Target, a DUF86 domain-containing protein: MPRDARAYLADAIEACDAIVAAVEELDFQTYQGTRLVRSSVEREFILIGEALLVLSRVSEDIFASITQSRRIVDFRNQLTHQYPTVDDAIVWAIIEHDVPVLRTLTAP

Starting nanobody, numbered sequentially: EVQLVESGGGLVQAGGSLRLSCAASGSISSIFNMGWYRQAPGKQRVVVASIFDSGGTRYSNSVKGRFTISRDNAKNTVYLQMNSLKPEDTAVYYCWLITDDLSSYWGQGTQVTVSS

Every structure and binding outcome described here was predicted computationally rather than measured.

## Trial 1

With S54Y/D101G applied, contact with the target was predicted to weaken. Binder S54 (CDR2) had only grazed target H97, and binder D101 (CDR3) had only grazed target Q78. The variant had no reliable pose, and such light contacts did not explain the loss.

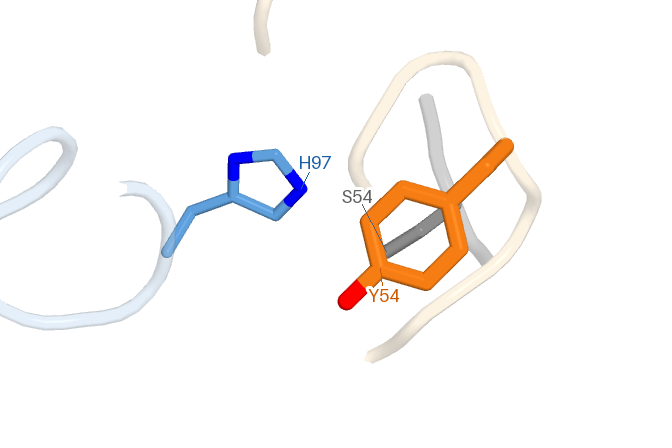
S54Y near target H97, with the old side chain gray, the new one orange and target residues blue. The close-ups each come from a single predicted structure, whose polar contacts are dashed; the discussion ignores those that don't recur across predictions.

## Trial 2

F32V/L102T gave a large loss in predicted affinity. Binder F32 (CDR1) had rested against target R71, A93, I94 and H97. Binder L102 (CDR3) had packed against target R71, F75, I90 and I94, with a backbone hydrogen bond to Q78. No dependable pose emerged, perhaps because shorter, β-branched side chains could not cover this partly hydrophobic surface.

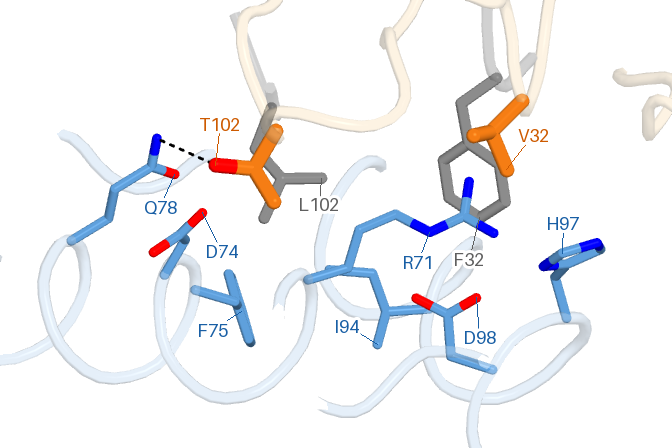
F32V/L102T with target R71, F75, Q78, I94 and H97.

## Trial 3

Carrying F32Y/S104R, the modelled complex appeared about as stable as the starting design, which was kept. Binder Y32 retained most of the ring's packing and hydrogen-bonded to target D98 and the A93 backbone. In CDR3, R104 formed a salt bridge with target D87, which serine had hardly reached. Binder Y37 and W96 lost packing, possibly offsetting these gains.

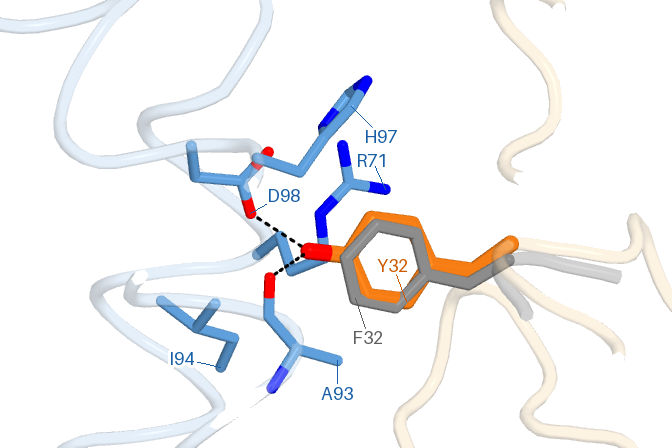
F32Y with target R71, A93, I94, H97 and D98.

## Trial 4

With L102M/S104Q, binding was expected to weaken sharply, and the binder could not be placed with confidence. L102 had been much more engaged with the target than S104, so exchanging its branched side chain for flexible methionine was a plausible cause, though neither change was tested alone.

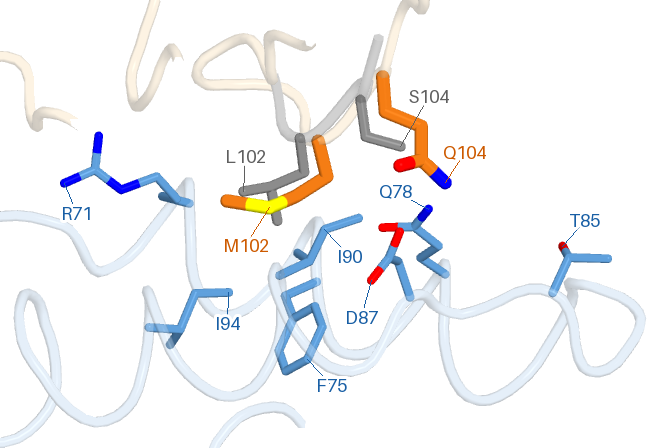
L102M/S104Q with target R71, F75, Q78, D87 and I90.

## Trial 5

F32Q/R58Y brought a steep drop in predicted affinity and left the pose uncertain. It removed both the aromatic ring lying against the target helix at A93, I94 and H97 and the salt bridge from binder R58 (CDR2) to target E96. Either could have mattered.

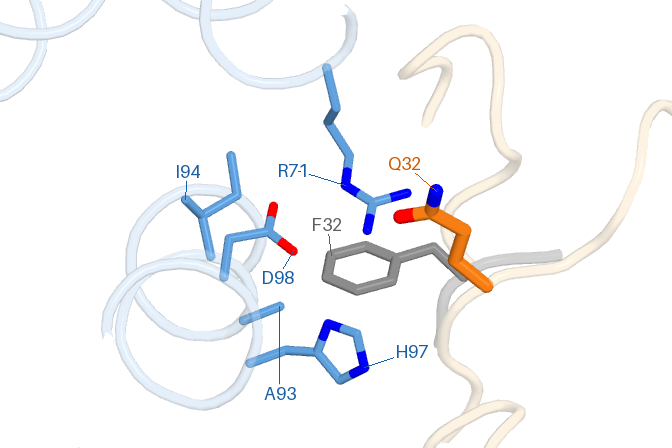
F32Q, overlaid on the earlier pose, with target R71, A93, I94 and H97.

## Trial 6

Carrying R58K, the modelled complex appeared more stable, and this became the best design so far. Lysine still lay against target E96, but without arginine's salt bridge, which therefore seemed dispensable. Binder N33 now met target A93, binder S104 hydrogen-bonded to target D87, and binder W106 reached target A89, while binder Y37 and W96 lost packing. The gain may have come from this resettling.

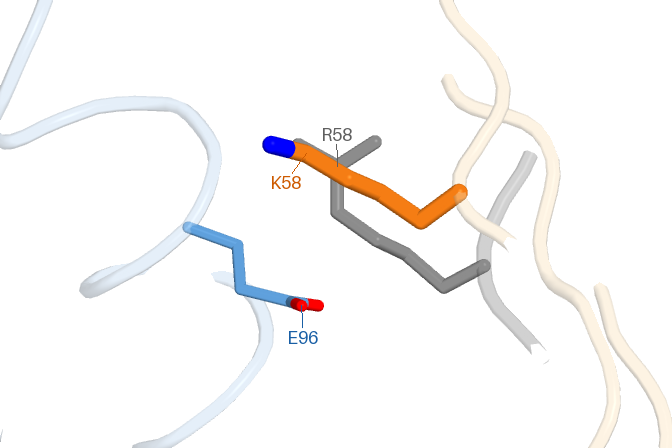
R58K beside target E96.

## Trial 7

With F32Y/N33A added, contact with the target was predicted to strengthen, and both changes were carried forward. Binder Y32 again hydrogen-bonded to target D98 and the A93 backbone. At neighbouring CDR1 position 33, alanine gave up asparagine's contact with target A93. Binder Y37, in the framework, regained target F28 and A89, and binder W96 regained A89. The smaller residue may have let this face settle closer, but neither change was isolated.

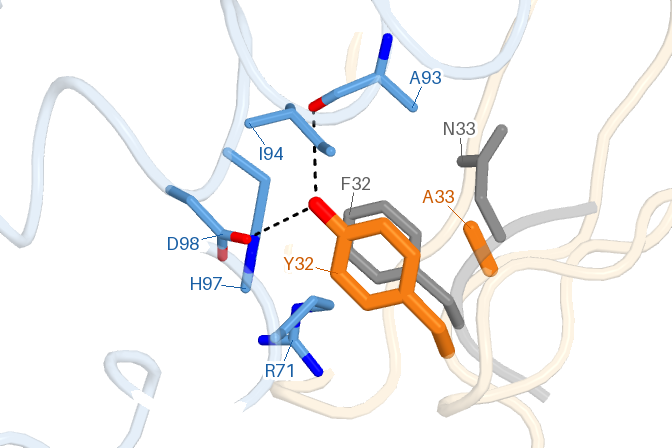
F32Y/N33A with target R71, A93, I94, H97 and D98.

## Trial 8

I98D produced a large predicted loss of affinity, with no trustworthy pose. Binder I98 (CDR3) had packed against target I90. Aspartate probably placed a charge against that nonpolar side chain, where shedding water would be costly.

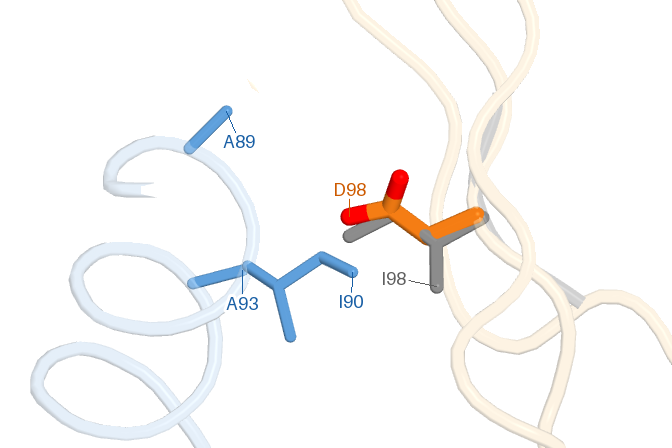
I98D, overlaid on the earlier pose, with target A89, I90 and A93.

## Trial 9

Carrying S104E, the modelled complex appeared as stable as the best design so far, and the change was not kept. Glutamate maintained contact with target I90 but replaced serine's hydrogen bond to target D87 with packing that brought like charges close. Binder L102 also lost its hold on target D74 and Q78. The contacts did not explain why this cost so little.

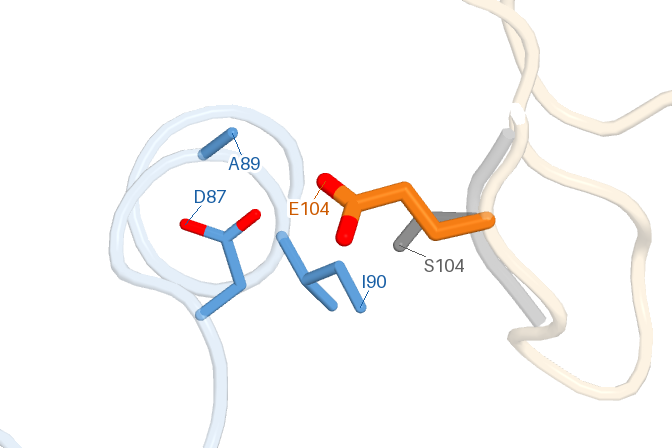
S104E with target D87, A89 and I90.

## Trial 10

With I98L/S104E, binding was expected to strengthen, and the pair entered the best design so far. Binder L98 packed against target I90, as isoleucine had, and binder E104 again sat near target D87. Framework R45 gained a backbone hydrogen bond to target Q32, while binder Y32 left target I94. Since S104E alone had been neutral, leucine probably supplied the gain, perhaps through a shape better suited to I90.

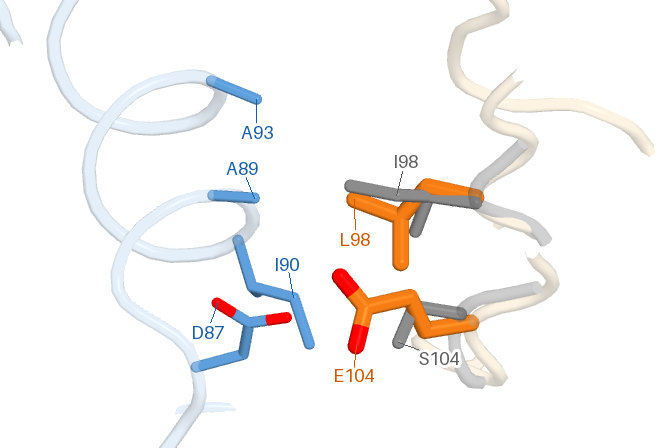
I98L/S104E with target D87, A89, I90 and A93.

## Trial 11

W96V lowered predicted affinity. Binder W96 (CDR3) had covered target A89 and A93, whereas valine made no lasting contact. Alanines leave room on a helix surface that a broad ring can fill, and valine was probably too short. New packing of binder Y32 against target A93 and I94 did not compensate.

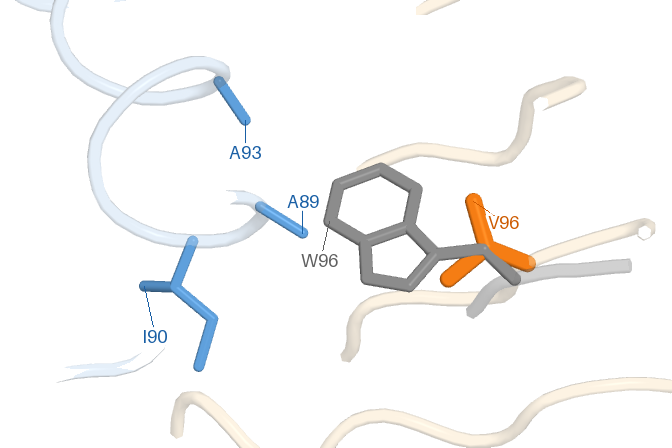
W96V with target A89, I90 and A93.

## Trial 12

Carrying Y32K/L98P, the modelled complex appeared far less stable and had no well-defined pose. Lysine replaced the ring and hydroxyl that had engaged target R71, H97 and D98, and may have been repelled by R71. Proline removed leucine's reach toward target I90 and could have distorted CDR3.

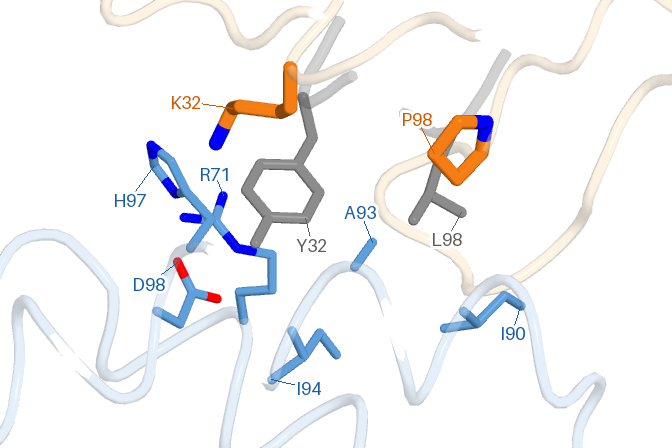
Y32K/L98P, overlaid on the earlier pose, with target R71, I90, H97 and D98.

## Trial 13

With F52L/L98Q, contact with the target was predicted to weaken greatly. Binder F52 (CDR2) had lain against target A93 and H97, and leucine offered no flat ring for that surface. Glutamine put a polar amide where binder L98 had met target I90. With no convincing pose, these remained possible explanations only.

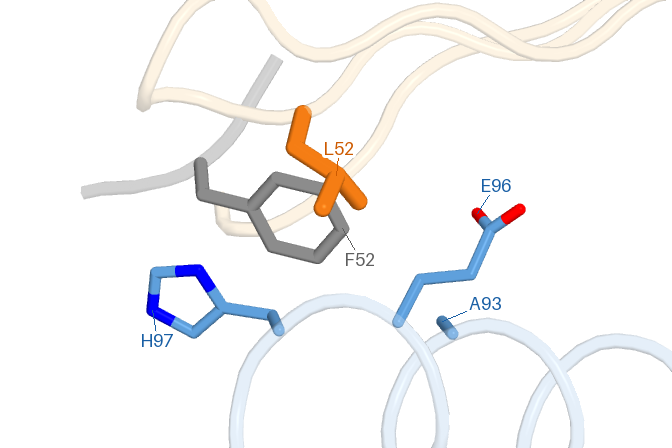
F52L with target A93, E96 and H97.

## Trial 14

F52H/L102H caused a large fall in predicted affinity. Binder H52 kept target H97 but lost A93. Binder H102 still packed against target R71, D74, F75 and Q78 and hydrogen-bonded to Q78, while binder S50 replaced S54 as a hydrogen-bond partner of target H97. With so much contact preserved, the loss may have reflected burying polar rings where nonpolar side chains had been.

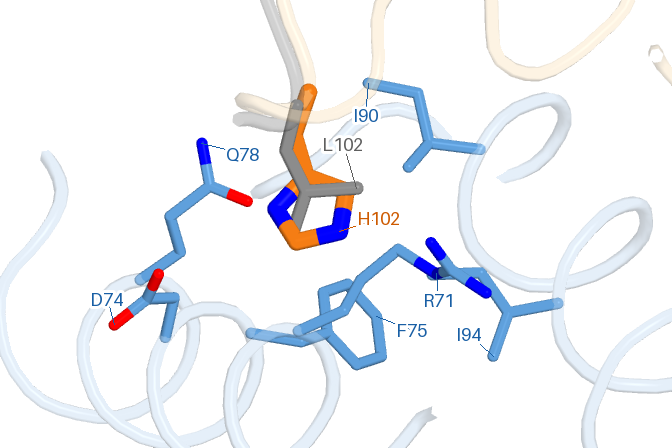
L102H with target R71, D74, F75 and Q78.

## Trial 15

Carrying S54G/L98D, the modelled complex appeared much less stable, and its pose was unresolved. Glycine removed the hydroxyl of binder S54, which had hydrogen-bonded to target H97. Aspartate at binder position 98 had already been damaging alone in trial 8, so a charge facing target I90 could have sufficed.

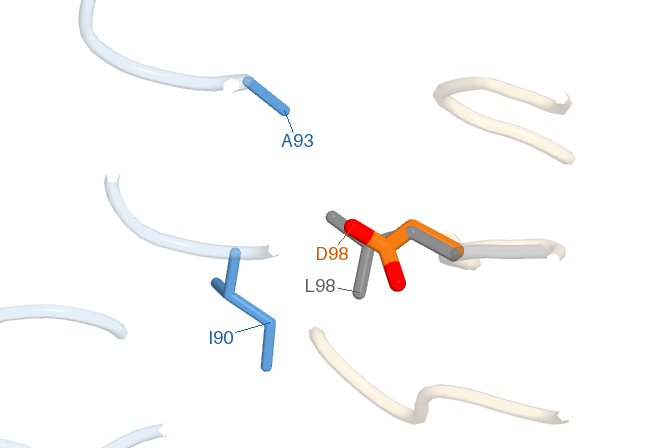
L98D, overlaid on the earlier pose, with target I90 and A93.

## Trial 16

With K58I/L102H, binding was expected to weaken markedly. Binder I58 still touched target E96 but lacked a complementary charge. Binder H102 kept target R71, D74 and F75 but lost Q78, and a new salt bridge from binder D53 to target R71 did not make up the difference. L102H had now appeared in two large losses, which suggested a poor fit without isolating it.

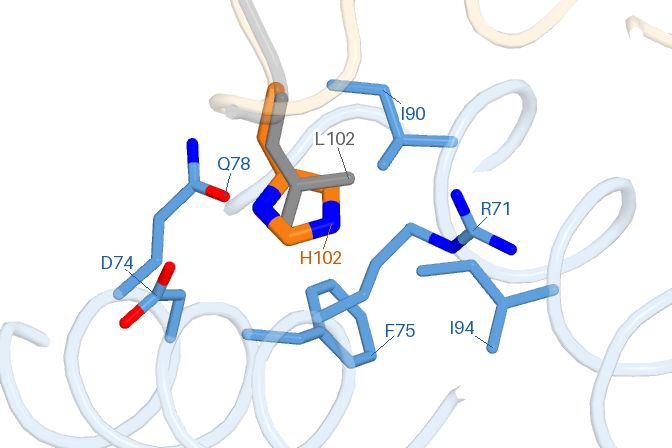
L102H with target R71, D74, F75 and Q78.

## Trial 17

Y32F left predicted affinity about level, and tyrosine was retained. Binder F32 lost the hydrogen bond to target D98 but still packed against R71, H97 and D98, and added A93. The ring thus seemed to matter more than the hydroxyl, which hinted that N33A had contributed in trial 7.

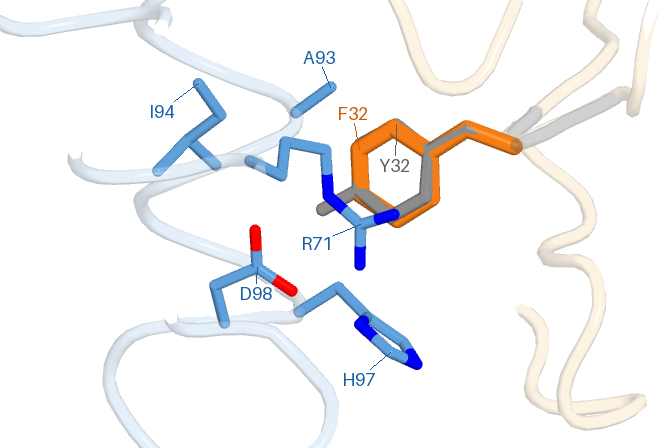
Y32F with target R71, A93, H97 and D98.

## The best design

The best design came from trial 10 and carried F32Y/N33A/R58K/I98L/S104E. It had a confidently modelled interface and was predicted to bind far better than the starting nanobody.

Final sequence: EVQLVESGGGLVQAGGSLRLSCAASGSISSIYAMGWYRQAPGKQRVVVASIFDSGGTKYSNSVKGRFTISRDNAKNTVYLQMNSLKPEDTAVYYCWLLTDDLSEYWGQGTQVTVSS

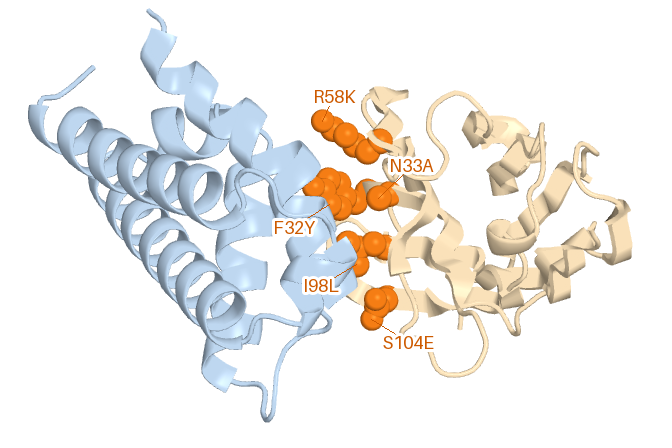
The whole final complex, with the target pale blue, the binder pale orange and the changed side chains as orange spheres.

## What this target wants from a binder

The predictions favored aromatic and aliphatic side chains along the target helix from A89 to D98. Binder position 32 suited tyrosine or phenylalanine against target R71 and H97, position 96 tryptophan over target A89 and A93, and position 98 leucine against target I90. Binder F52, on target A93 and H97, and L102, on target R71, D74, F75 and Q78, also looked worth keeping, although they were replaced only alongside other changes.

Lysine was favored over arginine at binder position 58, beside target E96, and alanine at 33 accompanied a gain. Position 104 appeared to tolerate either charge near target D87. Binder Y37, V46 and V47 against target F28, and the salt bridge from binder D100 to target R71, supported the final model but were never varied.

The predictions argued most directly against aspartate at binder position 98 and a small residue at 96. Every variant that removed the ring at 32 or replaced F52 or L102 also fared far worse. Extra hydrogen bonds and salt bridges did not reliably raise predicted affinity, and well-fitted nonpolar packing appeared to matter more.